Binding a DUF4864 domain with a two-helix minibinder

How can a pair of helices cover exposed hydrophobic side chains while satisfying the charges and backbone groups around them? That is the problem posed by this site on a DUF4864 domain-containing protein from Gammaproteobacteria, where a greasy N-terminal helix and a stretch of β-sheet are bordered by arginine-bearing loops. All structures and effects described here come from computation, not from experiment.

The target sequence: MRWLLCLLLGVSSVSSGYDKTPSPNFSPTDVVEIILGGMANNDSPTPDAGLQQAFQFASPSNKRATGPFWHFKAIVKQPEYAPLINHASRTLGEPRFRGNNNTVAVPLVVVGTNGEVAGYLWSLSRQIGGDHIDSWMTDSVVRIPLGSKLNAL

The starting binder, 79 residues long: SKEEQIDDLEIFIMLLRKLAKRFKRLVKKVIKKIKKDKSLSEKEKKEDIKELKQENKALSKLVKSRIKNVKKQIKALLQ

Co-folded model of the target and the binder:
């Protein structure tokens, strides 16, 4: 575990805080990297700043299911999703667009802070209206092998 | 659809294999650096290399277990 975490931490990118919001300028992969970059350094500059960044990109439907933010934090801190928080490494697969290209799934694998290897399917939709029209936002994150919570996160 | 789910699961197998390959390459590079490190005793070199090889073997075993689990999910979807 010492070498696994040490070597993999050296190649992971991190981001600063939670200053990004949904924008038409972000691709689906950009959105997932923004969220995961924040979560990889979750408590900088403030406690749970990374989770706040993730919640800012949660779609209206996801926010209704997981919100408010204190509830969202509790969900992600459960064992199923905890490997995302301060993860040592991530590898994203190619985005897989569905339907008329308004929905997409981004597969990924992380190595958690304790060396746990976890896979996730990150589902996003392009907003048709509302405050973030034409922006990609998170609809759900499902752990592979599948957990029981298809809309969790 | 079931077909999309199976395709996504097969991508996870590929990502898991990429992780194992990446770590194995890093292990090889670090072993070479350890062997050339004049600041380490021969005992320290052997201990570090042994630990690094043990961790590589453990990750390979974990990745194989995750792949087996994903394959079980694909099989269930095909039924």
């Amino acid at each position: 575990m010492r070498w696994l975490l040490c070597l993999l931490l050296g190649v992971s990118s991190v981001s600063s805080g939670y200053d990004k919001t949904p924008s038409p300028n972000f691709s689906p992969t950009d959105v997932v990297e923004i969220i995961l970059g924040g979560m990889a350094n979750n408590d900088s500059p403030t406690p749970d700043a990374g989770l706040q960044q993730a919640f800012q990109f949660a779609s209206p439907s996801n926010k209704r299911a997981t919100g408010p933010f204190w509830h969202f934090k509790a969900i992600v801190k459960q064992p199923e999703y905890a490997p995302l928080i301060n993860h040592a490494s991530r590898t994203l697969g190619e985005p897989r667009f569905r339907g008329n290209n308004n929905t997409v799934a981004v597969p990924l694998v992380v190595v958690g802070t304790n060396g746990e290897v976890a896979g996730y399917l990150w589902s996003l939709s392009r907003q048709i209206g509302g405050d973030h029209i034409d922006s990609w936002m998170t609809d759900s994150v499902v752990r592979i092998p599948l957990g029981s919570k298809l809309n969790a996160l | 659809s079931k077909e999309e789910q199976i395709d996504d699961l097969e991508i996870f197998i590929m990502l898991l294999r990429k992780l194992a390959k990446r770590f194995k390459r890093l292990v090889k590079k670090v072993i070479k650096k350890i062997k050339k490190d004049k600041s380490l005793s021969e005992k320290e070199k052997k201990e570090d290399i042994k630990e690094l090889k043990q961790e590589n073997k453990a990750l390979s075993k974990l990745v194989k277990s995750r792949i087996k689990n994903v394959k079980k999910q694909i099989k269930a979807l095909l039924q």

In the starting model, the binder's first helix crosses the target's sheet, with its acidic end beside target Arg96 and Arg98. Both binder helices meet the target's N-terminal helix around Trp3. Each step makes two swaps in the binder and is compared with the best design so far.

Step 1. Do Leu26→Ile and Val30→Phe raise predicted binding?

Result: They don't; predicted binding is flat. Both first-helix positions keep their partners, Ile26 touching target Leu7 and Phe30 touching target Trp3 and Leu7. This patch seems to tolerate different hydrophobic shapes. The starting design stays.

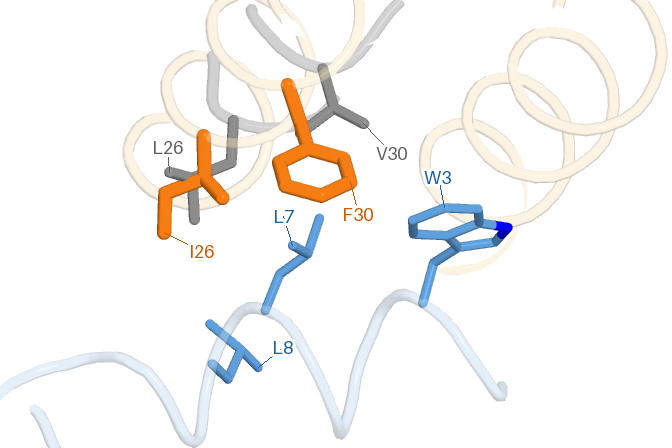
Val30→Phe and Leu26→Ile near target Trp3, Leu7 and Leu8, with old side chains gray, new ones orange and target residues blue. The close-ups each come from a single predicted structure, whose polar contacts are dashed; the discussion ignores those that don't recur across predictions.

Step 2. Is the Arg22→Tyr, Asp48→Glu variant predicted to bind worse than the best design so far?

Result: Yes, far worse, and its placement on the target is uncertain. Binder Arg22 had hydrogen-bonded to target Ser89 and Thr91, and Asp48 had formed a salt bridge with target Arg2. Glutamate keeps that charge, so losing arginine's flexible hydrogen-bond donor is the likelier cause, though unproven.

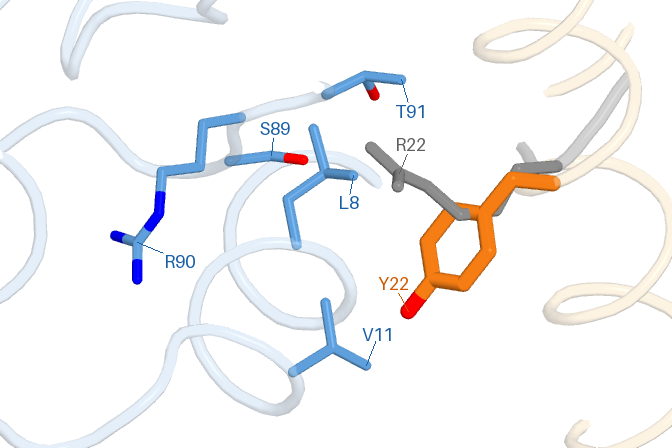
Arg22→Tyr near target Ser89, Arg90 and Thr91.

Step 3. With Ile11→Met and Leu15→Val, is predicted binding stronger or weaker?

Result: Weaker. Binder Met11 keeps isoleucine's contacts with target Arg96 and Pro107. Val15 still lies on target Pro107, Leu108 and Val109, but trades Gly93 for Thr91, while binder Leu16 and Leu19 lose contacts with the sheet. Valine, shorter and less suited to a helix, may seat this stretch less well.

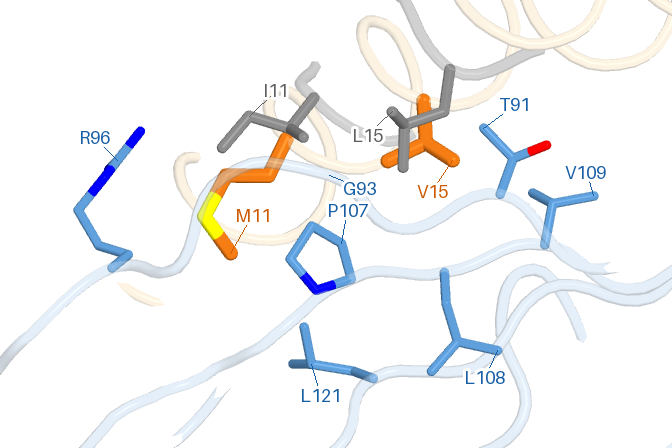
Leu15→Val and Ile11→Met near target Thr91, Arg96, Pro107 and Val109.

Step 4. Do Arg22→Leu and Leu26→Glu improve predicted binding?

Result: They don't; they lower it sharply, and the modelled complex is unreliable. Leucine cannot make Arg22's hydrogen bonds, and glutamate puts a charge where binder Leu26 met target Leu7. Either mismatch could be responsible.

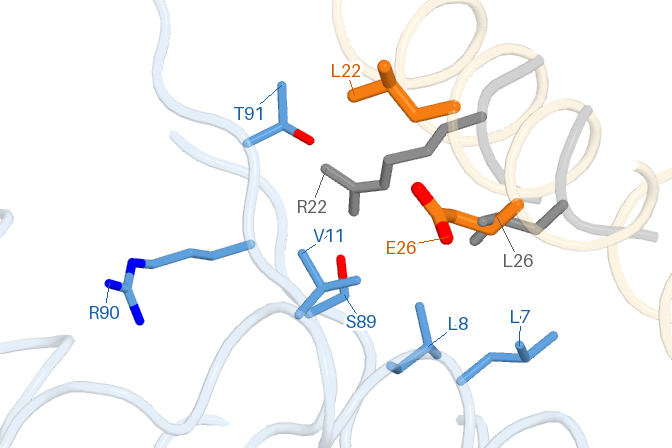
Arg22→Leu and Leu26→Glu near target Leu7, Leu8, Ser89 and Thr91.

Step 5. Is the Leu52→Tyr, Glu55→Ile variant expected to bind worse than the best design so far?

Result: Yes, much worse, with no trustworthy binding arrangement. On the second helix, binder Leu52 had rested against target Trp3, and Glu55 had hydrogen-bonded to the target backbone from Met1 to Leu4. The first turn of a helix exposes NH groups that a carboxylate can cap. Isoleucine cannot do this, and tyrosine may also crowd the tryptophan.

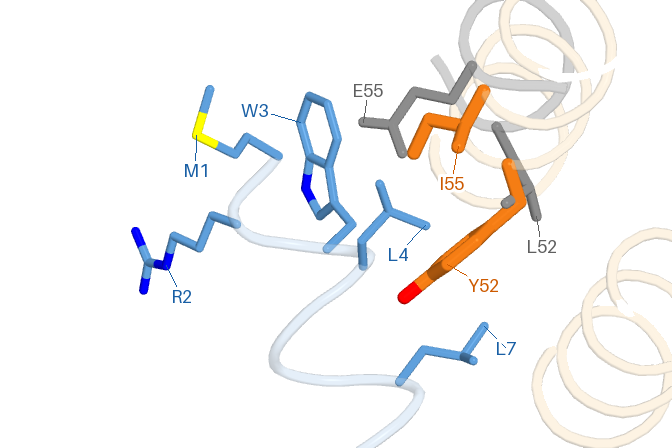
Glu55→Ile and Leu52→Tyr near target Met1, Arg2, Trp3 and Leu4.

Step 6. Which word fits the predicted binding of the Asp7→Glu, Leu59→Phe variant: stronger or weaker?

Result: Stronger. Binder Glu7 keeps the salt bridge with target Arg96, and Phe59 keeps the contact with target Leu4. A longer acid may reach more comfortably, or the ring may cover more hydrophobic surface, but the unchanged partners do not settle it. Both swaps are carried forward.

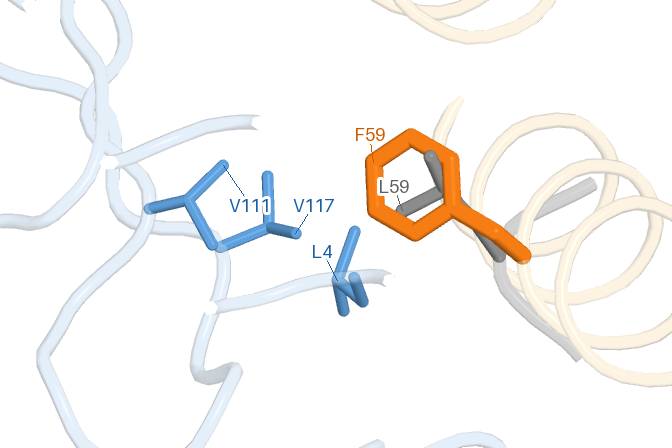
Leu59→Phe near target Leu4, Val111 and Val117.

Step 7. Do Leu16→Ile and Arg66→Ile raise predicted binding?

Result: They don't; it stays about level. Binder Ile16 meets target Val109, which leucine only grazed. Ile66 touches target Val117 and Leu146, whereas arginine touched Leu146 and Gly147. These small exchanges bring no net gain, and neither swap is kept.

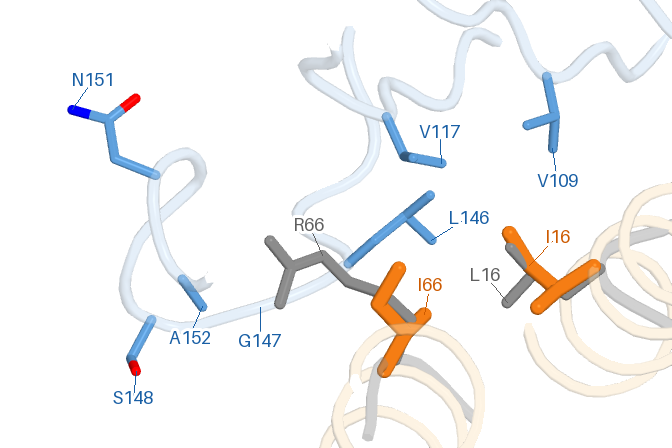
Arg66→Ile and Leu16→Ile near target Val109, Val117, Leu146 and Gly147.

Step 8. Is the Phe23→Val, Glu55→Arg variant worse in predicted binding than the best design so far?

Result: Yes, it is worse. Binder Phe23 had spanned target Leu4, Leu7 and Leu8, but valine scarcely reaches Leu7. Arg55 touches target Leu4 without capping the backbone, and binder Glu51 loses its salt bridge with target Arg2. A positive charge probably suits this helix end poorly, though the lost ring may matter as much.

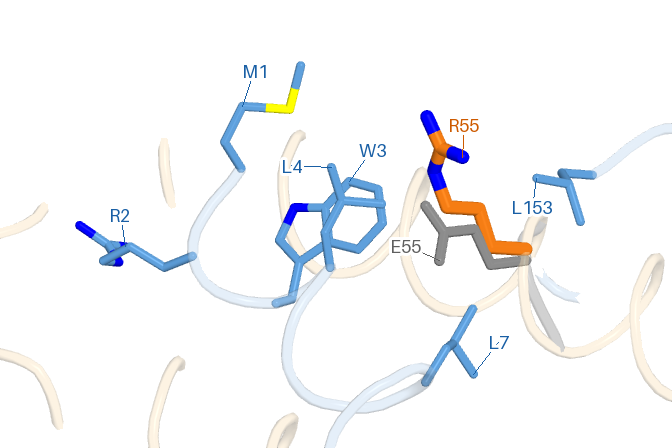
Glu55→Arg near target Met1, Arg2, Trp3 and Leu4.

Step 9. Do Asn56→Tyr and Arg66→Tyr make predicted binding stronger or weaker?

Result: Stronger. Binder Tyr66 keeps arginine's contacts with target Leu146 and Gly147 and adds Val117, which binder Leu19 and Phe59 now also reach. The ring may help join sheet and loop contacts. Position 56 has no lasting target contact before or after, but an indirect contribution is possible. Both tyrosines are carried forward.

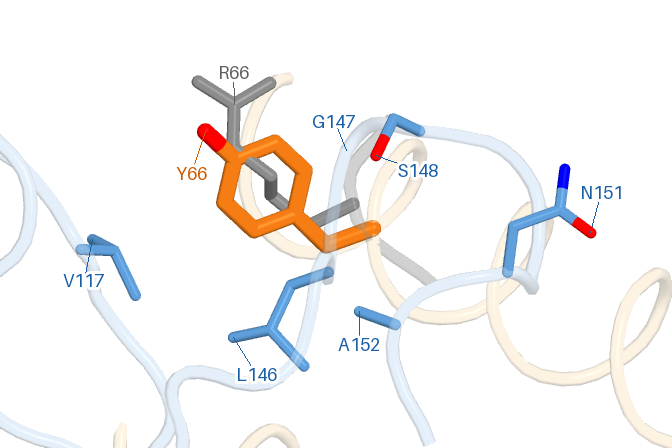
Arg66→Tyr near target Val117, Leu146, Gly147 and Ser148.

Step 10. Do Phe23→Tyr and Glu55→Tyr raise predicted binding?

Result: They don't; they lower it. Binder Tyr23 keeps target Leu7 but loses Leu4, as does binder Phe59 lose its hold on Leu4. Tyr55 lies against target Trp3, Leu4 and Leu7 without glutamate's backbone hydrogen bonds. Aromatic contact seems a poor substitute for the cap, although Tyr23's hydroxyl may also be unwelcome among leucines.

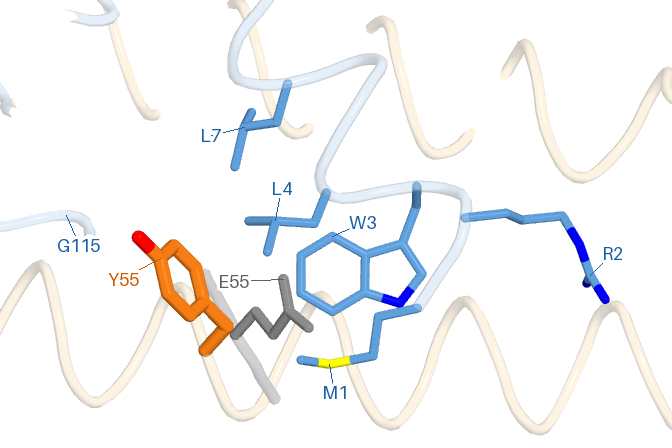
Glu55→Tyr near target Met1, Trp3, Leu4 and Leu7.

Step 11. Is the Leu15→Trp, Leu52→Phe variant predicted to bind worse than the best design so far?

Result: Yes, far worse. Binder Trp15 adds target Thr91 and Leu92 to leucine's contacts, but the binder shifts position. Phe52 no longer holds target Trp3, and binder Glu7 loses its salt bridge with target Arg96. One or both rings are probably too bulky for the original fit.

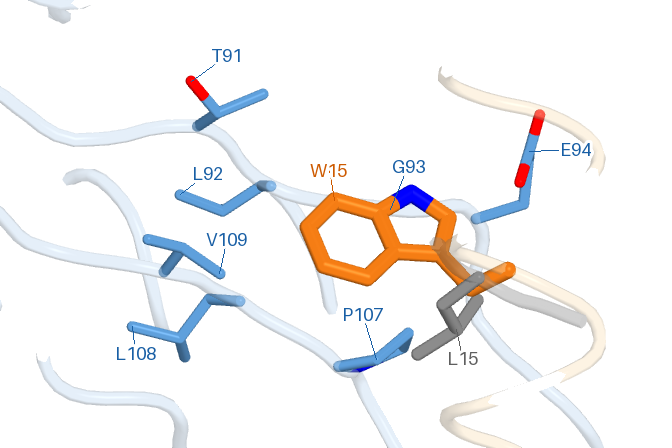
Leu15→Trp near target Thr91, Leu92, Gly93 and Pro107, with the earlier binder superimposed on the new model.

Step 12. With Glu51→Asp and Glu55→Tyr, is predicted binding stronger or weaker?

Result: Much weaker. Binder Asp51 still touches target Trp3 but loses the salt bridge with target Arg2, perhaps through its shorter reach. Tyr55 meets target Trp3, Leu7 and Leu153 and again gives up the cap. Every variant lacking Glu55 has fared worse, which points to that residue even though it is never swapped alone.

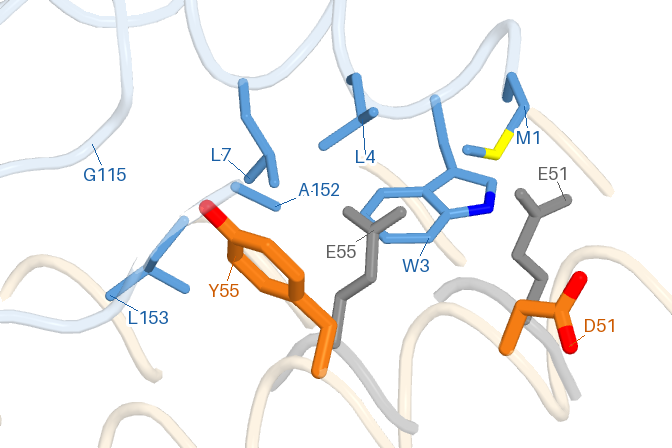
Glu55→Tyr and Glu51→Asp near target Met1, Trp3, Leu7 and Leu153.

Step 13. Do Phe12→Ile and Val30→Gly raise predicted binding?

Result: They do. Binder Phe12 had touched target Pro107, Val109, Gly119, Tyr120, Ile144 and Leu146, and isoleucine retains only Pro107. Gly30 gives up target Trp3 and only brushes Leu7. Meanwhile, binder Leu9 gains target Ile144 and Leu16 gains target Val109. Less bulk may let the first helix settle differently, but the contacts do not clearly explain the gain. Both swaps are carried forward.

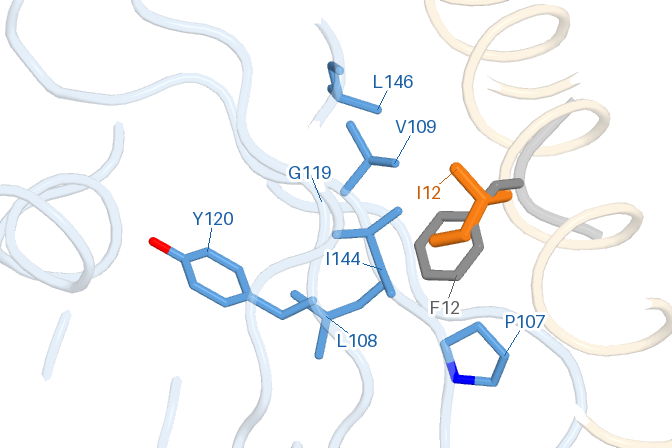
Phe12→Ile near target Pro107, Val109, Tyr120 and Ile144.

Step 14. Is the Leu19→Ile, Leu62→His variant expected to bind worse than the best design so far?

Result: No, it is about equivalent. Binder Ile19 trades target Val111 and Val117 for Thr91 and Val109, so it stays on the sheet. His62 lets go of target Lys149 and Leu150, suggesting that this loop contact contributes little. Neither swap is kept.

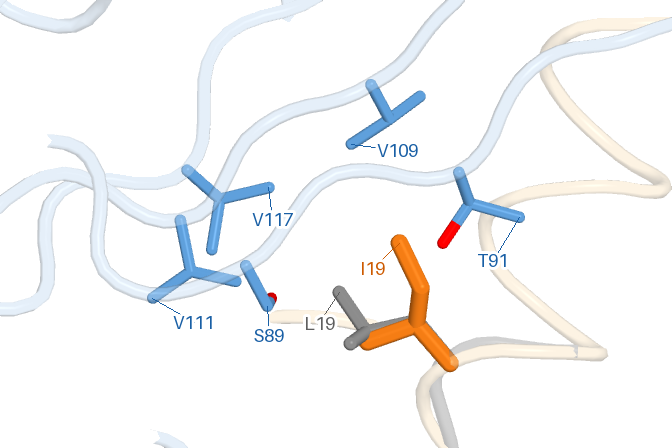
Leu19→Ile near target Thr91, Val109, Val111 and Val117.

Step 15. Is predicted binding stronger or weaker with Glu7→Gln and Leu62→Val?

Result: Neither; about equal. Binder Gln7 replaces the salt bridge to target Arg96 with a hydrogen bond, so a neutral acceptor seems sufficient. Val62, like histidine, leaves target Lys149 and Leu150 without evident cost. The best design so far stands.

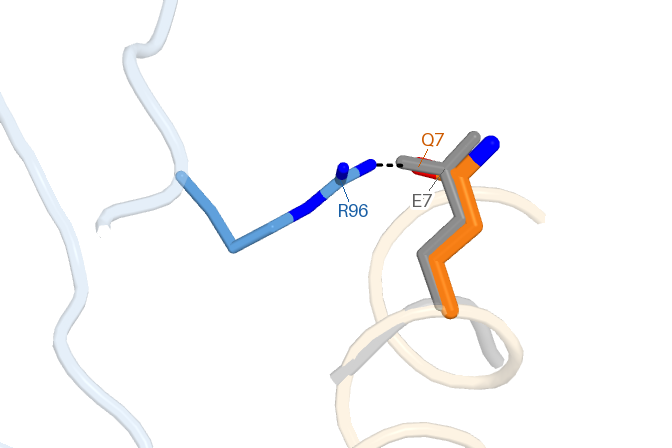
Glu7→Gln beside target Arg96.

Step 16. Do Ala58→Met and Tyr66→Gln raise predicted binding?

Result: They don't; predicted binding is flat. Binder Met58 reaches target Ala152, whereas alanine only skimmed Leu150. Gln66 keeps target Val117 and Leu146 and hydrogen-bonds to the backbone of Val117 and Ser148, the latter also a partner of tyrosine. A ring therefore seems optional here. Neither swap is kept.

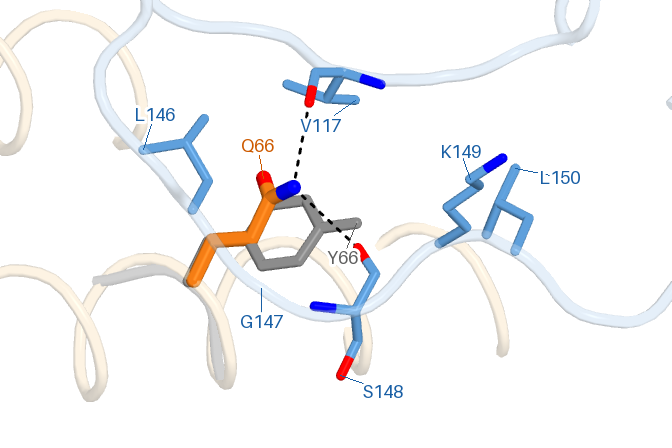
Tyr66→Gln near target Val117, Leu146, Gly147 and Ser148.

The best design overall comes from step 13 and carries Asp7→Glu, Phe12→Ile, Val30→Gly, Asn56→Tyr, Leu59→Phe and Arg66→Tyr. It is predicted to bind far better than the starting design, and its interface is modelled with confidence.

The final binder: SKEEQIEDLEIIIMLLRKLAKRFKRLVKKGIKKIKKDKSLSEKEKKEDIKELKQEYKAFSKLVKSYIKNVKKQIKALLQ

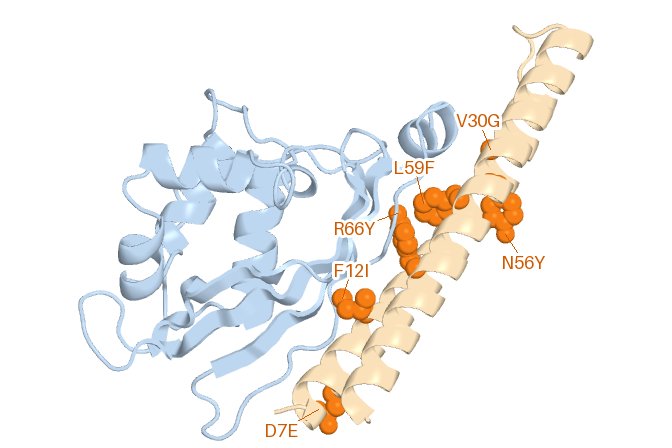
The whole final complex, with the target pale blue, the binder pale orange and side chains that differ from the start as orange spheres.

What does this target want from a binder? Because the swaps come in pairs, each preference is an inference. At the target's N-terminal helix, the predictions favor binder Glu55 as a backbone cap, Glu51 facing target Arg2, and Leu52 against target Trp3. They also favor hydrophobic side chains at binder positions 23, 26 and 59 to cover the target's leucines, with phenylalanine at 23 and 59.

Across the sheet, they favor a medium-sized leucine at binder position 15, an aliphatic residue at 19, and Arg22 to hydrogen-bond with target Thr91. Binder Glu4, Glu7 and Asp8 complement target Arg96 and Arg98, though glutamine also serves at 7. Tyrosine or glutamine at binder position 66 can link target Val117 to the nearby loop, while positions 30 and 62 tolerate variety.

The predictions argue against removing the Glu55 cap or Arg22, putting a charge against target Leu7, and placing large rings at binder positions 15 or 52. Nor do they reward contact for its own sake, since the smaller Ile12 and Gly30 together outperform the residues they replace.